The target was a bacterial CSD domain-containing protein.

Target sequence: MNQGTIKRIFRDKGFGFIAADDGREVFFHRSELIGVEMEALSEGDSLTFEVIKGQKGPQAAKIKKT

Starting nanobody, numbered sequentially like the target: QVQLQESGGGLVQAGGSLRLSCAASGRTSSIYTMGWFRQAPGKEREFVAAIDLSGGSTKYVDSVKGRFTISRDNSKNTVYLEMNSLKPEDTAVYYCGAATVHPGDPDDPDFYLYWGQGTQVTVSS

The two are predicted to dock like this:
Amino acid sequence: MNQGTIKRIFRDKGFGFIAADDGREVFFHRSELIGVEMEALSEGDSLTFEVIKGQKGPQAAKIKKT
Amino acid sequence: QVQLQESGGGLVQAGGSLRLSCAASGRTSSIYTMGWFRQAPGKEREFVAAIDLSGGSTKYVDSVKGRFTISRDNSKNTVYLEMNSLKPEDTAVYYCGAATVHPGDPDDPDFYLYWGQGTQVTVSS
């Protein structure tokens, strides 16, 4: 289980980037959010997530706000 | 943590050529795509060209097709923009950007997390 904070969020486009605690910058799409809407998220919010290998590179999955 | 440094800009006459370089340092293994954008005074930053660092796929804005070539040297973590048949309309500050995913739209600057400081290209008539 990975942890990080939202680095950038583009709510109208449905994606953003997480600054993971391990130093990676991980892409996320709103379709992977669990229990929270994009509109309730802000830069600096803390998340837990898994990292999966997508066609576009590493992506966050099973994303929960902490 | 990725740093980008552009170089190779300058003053050139219309019809001339320049080669821009963008050297990446830091966590360069996290970079999947690099691109060039440009901004003329009083205008918004516009897409010029992008290259996928793994497969080498390229994309260009229509106004530069056939004149500009983007290429890479992965051993130096460097991307180049070969600019030929330059026009006064190409005058701008050229910025290098790096994305940590393969963007669905490599011409969308929102996918690029890291940016260089820019290098000036001036094309005189």

All structures and effects on binding described here came from computation, and none was measured in an experiment.

## Round 1: R27T and T100R

The binder's R27 in CDR1 became threonine, and its T100 in CDR3 became arginine. Neither had assignable contacts, because the starting design could not be placed reliably on the target. The variant showed poorer predicted binding. Its placement was just as uncertain, so no contact explained the decline, and the starting design remained the baseline.

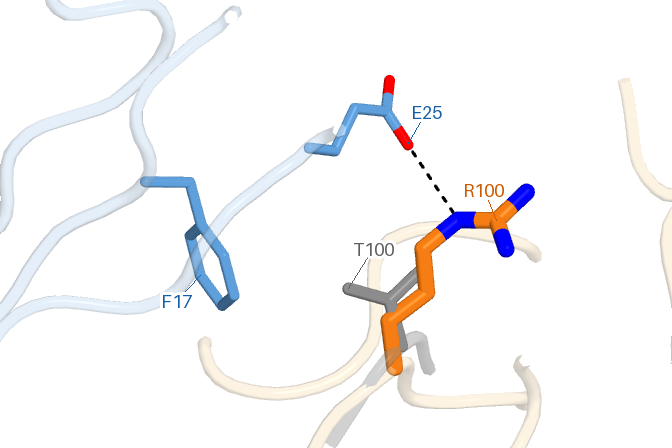
Close-up of T100R with target F17 and E25, with the old side chain in gray, the new one in orange and target residues in blue. Here and below, any dashes link polar atoms that lie close in one sampled model; the description keeps to bonds found in a majority of the models.

## Round 2: T100S and L113F

These CDR3 edits removed a methyl group from T100 and replaced L113 with an aromatic residue, again without known partners for either. Compared with the baseline, the pair produced looser modelled binding. There was still no dependable binding mode to suggest why, and both edits were dropped.

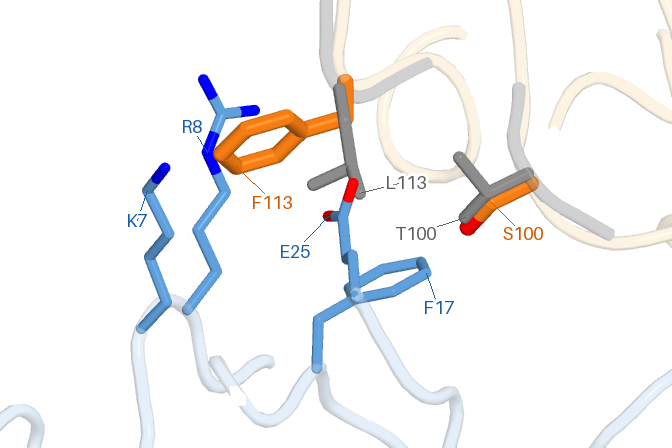
Close-up of L113F and T100S with target K7, R8, F17 and E25.

## Round 3: V101M

The short, branched V101 in CDR3, whose contacts were likewise undefined, became methionine. With V101M, the binder was predicted to bind the target far more tightly. The complex now had a credible arrangement, in which M101 rested against target F27. Methionine's longer, flexible side chain probably reached this aromatic strand residue more easily than valine could, helping to anchor the loop. This variant became the baseline.

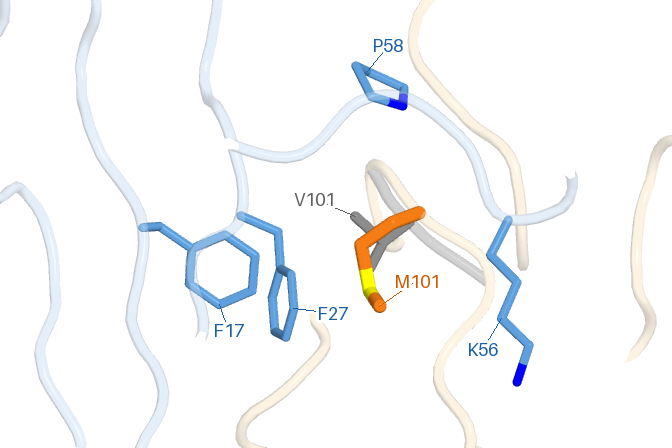
Close-up of V101M with target F17, F27, K56 and P58.

## Round 4: Y32A

The binder's Y32 in CDR1, which lay against target G57 and P58, was cut back to alanine. Following Y32A, the target was expected to be bound less well than by the baseline. A32 made no lasting contact. Glycine and proline offer a compact surface for a flat ring to cover, and a methyl group was presumably too short to reach it. Tyrosine was kept.

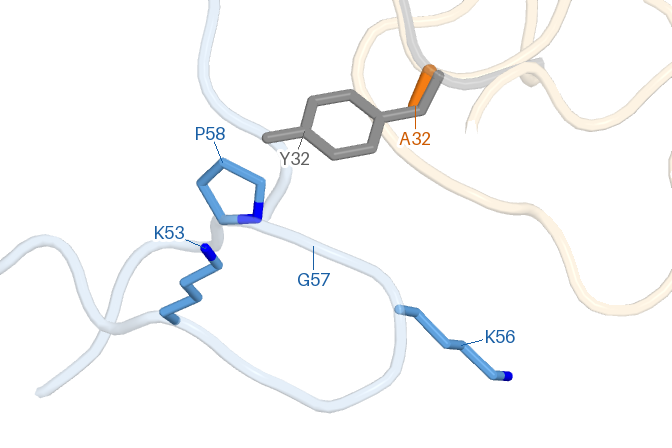
Close-up of Y32A with target K53, K56, G57 and P58.

## Round 5: H102S

H102 in CDR3 leaned on target K56 and formed a backbone-to-backbone hydrogen bond with it. In the model, replacing it with serine left the binder better at binding the target. S102 preserved both interactions, and the binder's Y32 now touched K56 too. A hydrogen bond between backbones needs no particular side chain, so the smaller residue may have let the target loop settle closer. H102S joined V101M in the baseline.

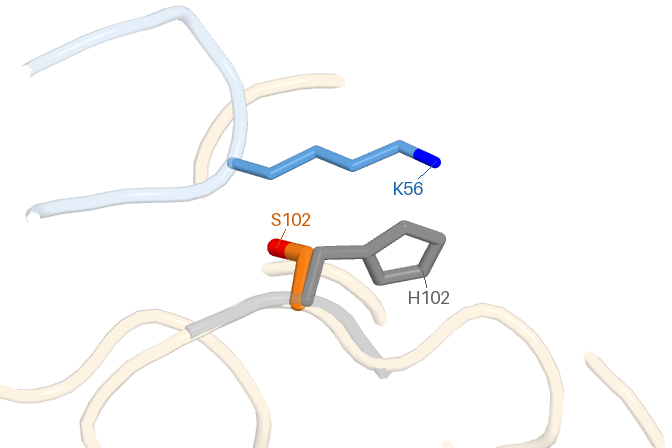
Close-up of H102S with target K56.

## Round 6: D110S and F111N

In CDR3, D110 formed a salt bridge with target K13 and touched F10 and F15, while the binder's F111 nestled against target F15 and F27. Exchanging them for serine and asparagine gave a much worse binder, by prediction. The variant could no longer be positioned with confidence. Losing a charge pair and an aromatic contact together was a plausible cause, though their shares could not be separated. Neither edit was retained.

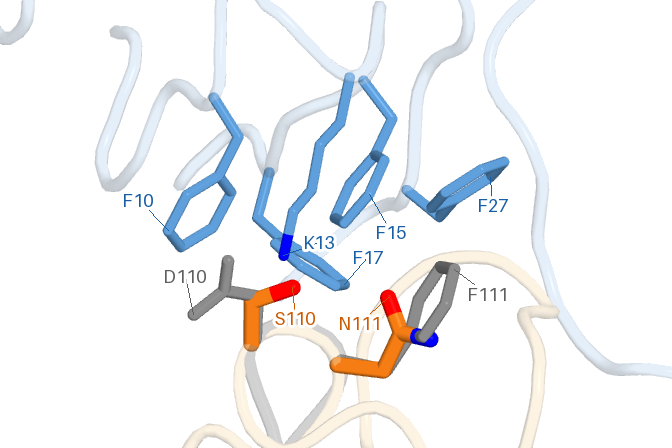
Close-up of D110S and F111N, laid onto the earlier design's pose, with target F10, K13, F15, F17 and F27.

## Round 7: Y114Q

The binder's Y114 in CDR3, hydrogen-bonded to target E25, became glutamine. The Y114Q variant showed weaker computed binding. Q114 still bonded to E25, so the contacts did not account for the difference. A rigid ring may have supported this end of the loop better than a flexible amide. The baseline stayed as it was.

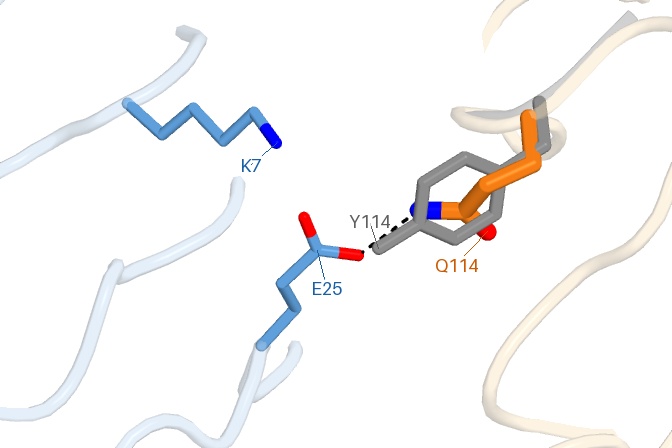
Close-up of Y114Q with target K7 and E25.

## Round 8: S54E

S54 in CDR2, which only grazed target Q55, was changed to glutamate. Set against the baseline, S54E produced roughly equivalent predicted binding. E54 found no consistent partner. The position seemed to lie at the margin of the interface, where a longer, charged side chain could face solvent at little cost or benefit. The edit was not adopted.

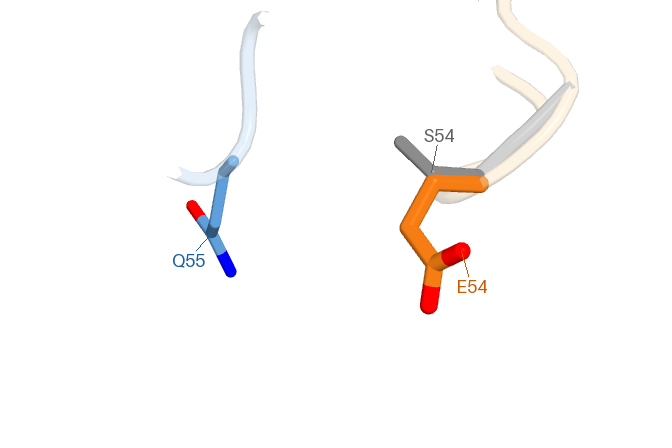
Close-up of S54E with target Q55.

## Round 9: F111Y

This edit added a hydroxyl to the binder's F111, the ring lying against target F15 and F27. With F111Y, the modelled binder appeared to hold the target about as tightly as before. Y111 met the same phenylalanines and gained no hydrogen bond to the target. The ring probably did the work in either residue, with the hydroxyl merely tolerated. The baseline kept phenylalanine.

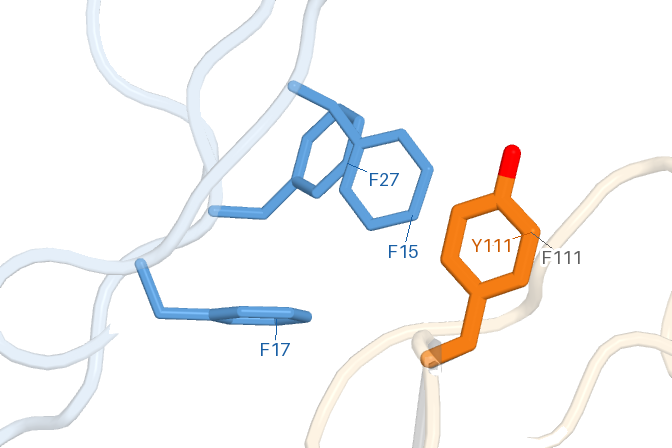
Close-up of F111Y with target F15, F17 and F27.

## Round 10: R27E

The binder's R27 in CDR1 donated a hydrogen bond to the backbone of target G23, and glutamate reversed its charge. After R27E, the target was predicted to be bound worse than by the baseline. E27 had no stable contact, and the hydrogen bond from binder T100 to the backbone of target E25 also disappeared. A carboxylate cannot donate to a backbone carbonyl, and losing that tether may have loosened CDR3 nearby. Arginine stayed.

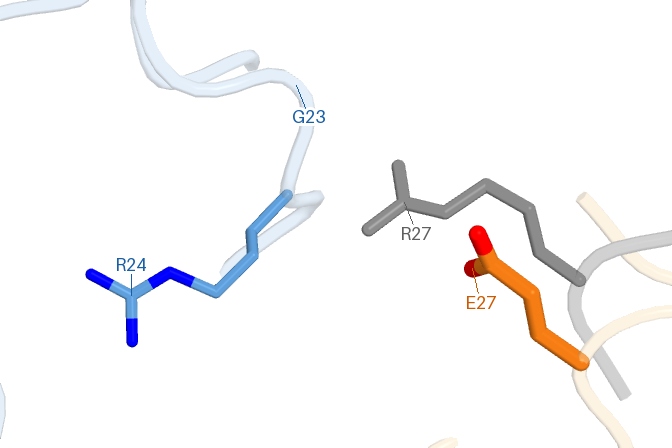
Close-up of R27E with target G23 and R24.

## Round 11: Y32L

The binder's Y32, by now spread across target K56, G57 and P58, became leucine. In the model, Y32L left the binder far worse at binding the target. L32 only brushed K56 and G57 and lost P58. Hydrophobicity alone was evidently insufficient, perhaps because a branched side chain could not lie along the loop as a broad ring did. The edit was discarded.

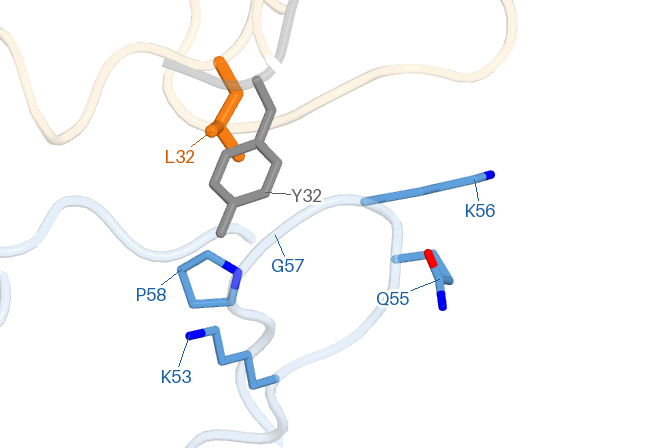
Close-up of Y32L with target K53, Q55, K56, G57 and P58.

## Round 12: Y114N

The binder's Y114, with its hydrogen bond to target E25, was next replaced by asparagine. The predicted result was a worse binder. N114 kept the bond, and the neighboring L113 even gained contact with target R8, so the contacts again offered no explanation. Two amides of different lengths had now fallen short of tyrosine, suggesting that shape mattered as well as hydrogen bonding. The baseline was unchanged.

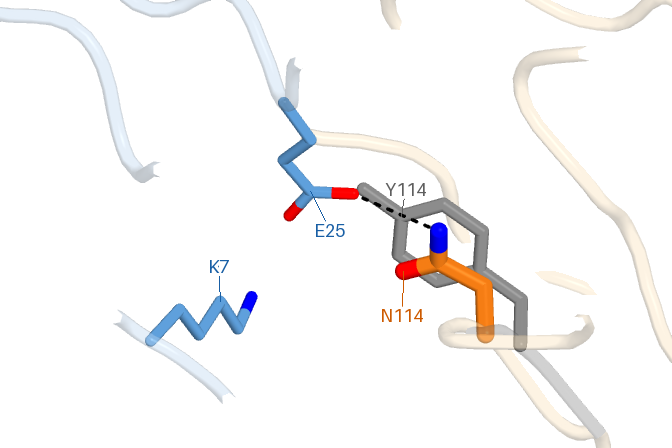
Close-up of Y114N with target K7 and E25.

## Round 13: S102W

The binder's S102, which touched target K56 and bonded to its backbone, was enlarged to tryptophan. The S102W variant showed much poorer predicted binding. W102 retained both interactions, so no lost contact was responsible. Serine had outperformed histidine and now tryptophan, a pattern consistent with bulk hindering the fit beside the target loop. Serine was retained.

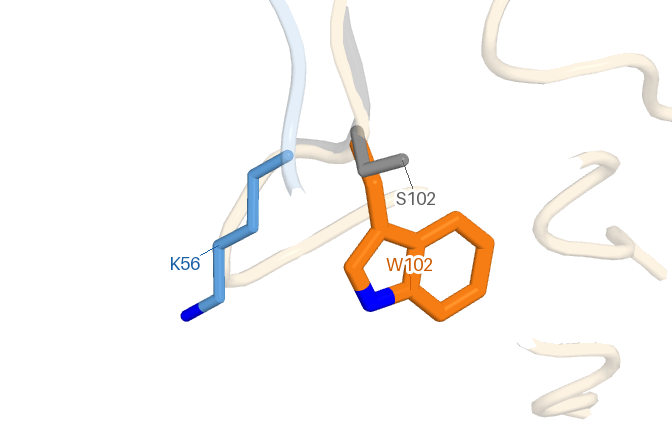
Close-up of S102W with target K56.

## Round 14: S102E and D110K

Glutamate replaced the binder's S102 beside target K56, and lysine replaced D110, which touched target F10 and F15 and paired with K13. Relative to the baseline, these edits produced far looser computed binding. No reliable arrangement of the complex remained. K110 would have faced the like charge of K13, and E102 may have been too large despite the lysine nearby, but neither was tested alone. Both were set aside.

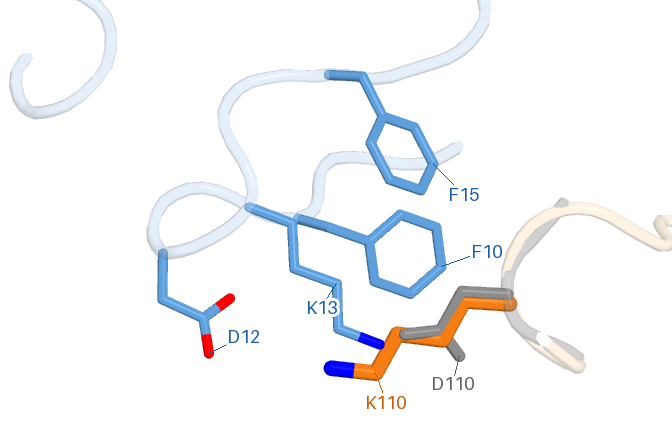
Close-up of D110K, laid onto the earlier design's pose, with target F10, D12, K13 and F15.

## Round 15: Y32H

Histidine offered a different ring in place of the binder's Y32, which covered target K56, G57 and P58. With Y32H, the binder was expected to bind much less tightly. H32 reached only G57. Its smaller, more polar ring apparently could not span the loop. Like alanine and leucine, it had lost the contact with P58, and tyrosine stayed in the baseline.

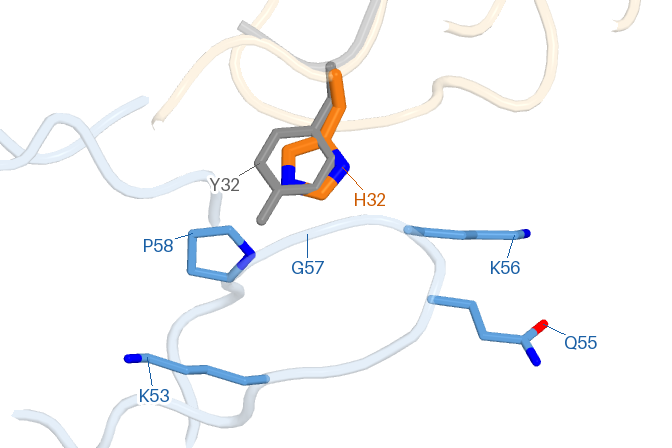
Close-up of Y32H with target K53, Q55, K56, G57 and P58.

## Round 16: D108G and F111D

In CDR3, D108 gave up its salt bridge with target K13 to become glycine, and F111, seated against target F15 and F27, became aspartate. Following these edits, the target was predicted to be bound far worse than by the baseline. The binder's placement became uncertain. Removing a charge pair, loosening the backbone and putting a carboxylate against a nonpolar surface could each have contributed. The pair was not carried forward.

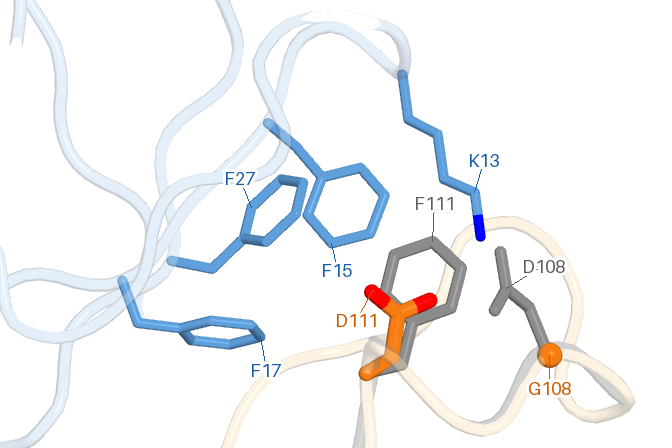
Close-up of F111D and D108G, laid onto the earlier design's pose, with target K13, F15, F17 and F27.

## Round 17: T100D and F111P

The binder's T100, hydrogen-bonded to the backbone of target E25, became aspartate, while proline replaced the F111 ring that met target F15 and F27. In the model, the edits left the binder much worse at binding the target. Again no trustworthy pose emerged. Aspartate may have been repelled by E25, and proline both removed the aromatic ring and constrained the backbone, so either could have been responsible. The baseline stood.

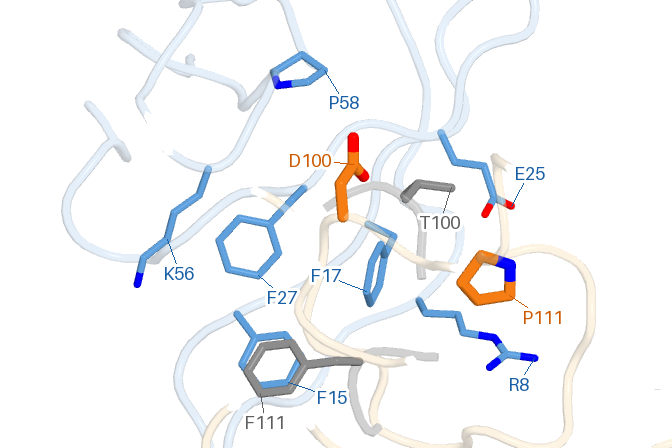
Close-up of T100D and F111P with target R8, F15, F17, E25, F27, K56 and P58.

## Round 18: F111Y and Y114H

Tyrosine again replaced the binder's F111 against target F15 and F27, this time while histidine replaced Y114, the hydrogen-bonding partner of target E25. The prediction was a better binder. Y111 and H114 preserved those contacts, and binder L113 gained one with target R8.

Since F111Y alone had made little difference, the gain probably came from Y114H or from the combination. Histidine kept both a ring and a hydrogen bond donor, which the amides had not. The R8 contact was not a sufficient explanation, having also appeared with Y114N. Both edits entered the baseline.

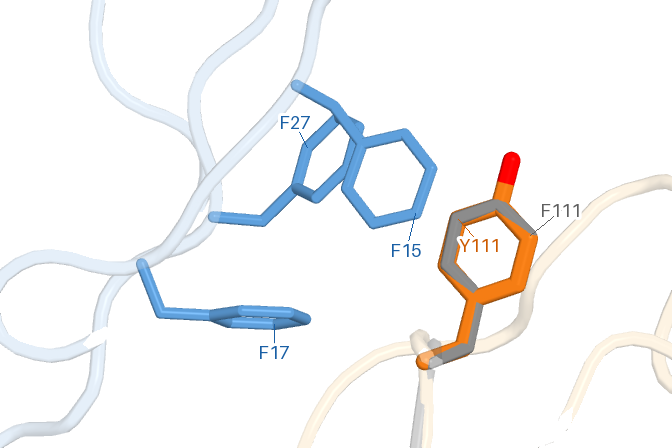
Close-up of F111Y with target F15, F17 and F27.

## What the predictions favored

The best design carried V101M, H102S, F111Y and Y114H. It had a confidently modelled interface and far better predicted binding than the start.

Final sequence: QVQLQESGGGLVQAGGSLRLSCAASGRTSSIYTMGWFRQAPGKEREFVAAIDLSGGSTKYVDSVKGRFTISRDNSKNTVYLEMNSLKPEDTAVYYCGAATMSPGDPDDPDYYLHWGQGTQVTVSS

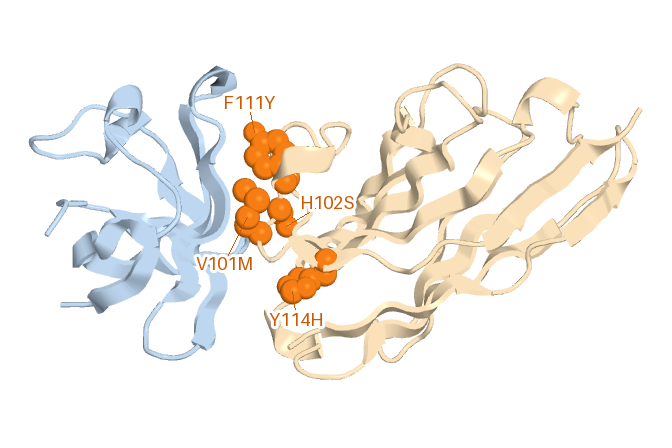
The whole final complex, with the target in pale blue, the binder in pale orange and the side chains that differ from the start as orange spheres.

The predictions favored a CDR3 that covered the target's aromatic strands, with methionine at binder position 101 against F27 and phenylalanine or tyrosine at 111 against F15 and F27. Binder L113 added contacts with target R8, F17 and E25. Along the target's K56 to P58 stretch, the preference was for tyrosine at binder position 32 and a small residue, serine, at 102.

Polar contacts surrounded this core. Binder D108 and D110 paired with target K13, although their value was never isolated. Binder R27 and T100 bonded to the target backbone at G23 and E25, and a hydrogen-bonding ring at 114 suited E25, with histidine doing best in the company of Y111. Position 54 appeared to matter little.

The models argued against alanine, leucine or histidine at binder position 32, bulk at 102, glutamate at 27 and amides at 114. They also disfavored every paired edit that removed the aromatic ring at 111 or an aspartate facing target K13.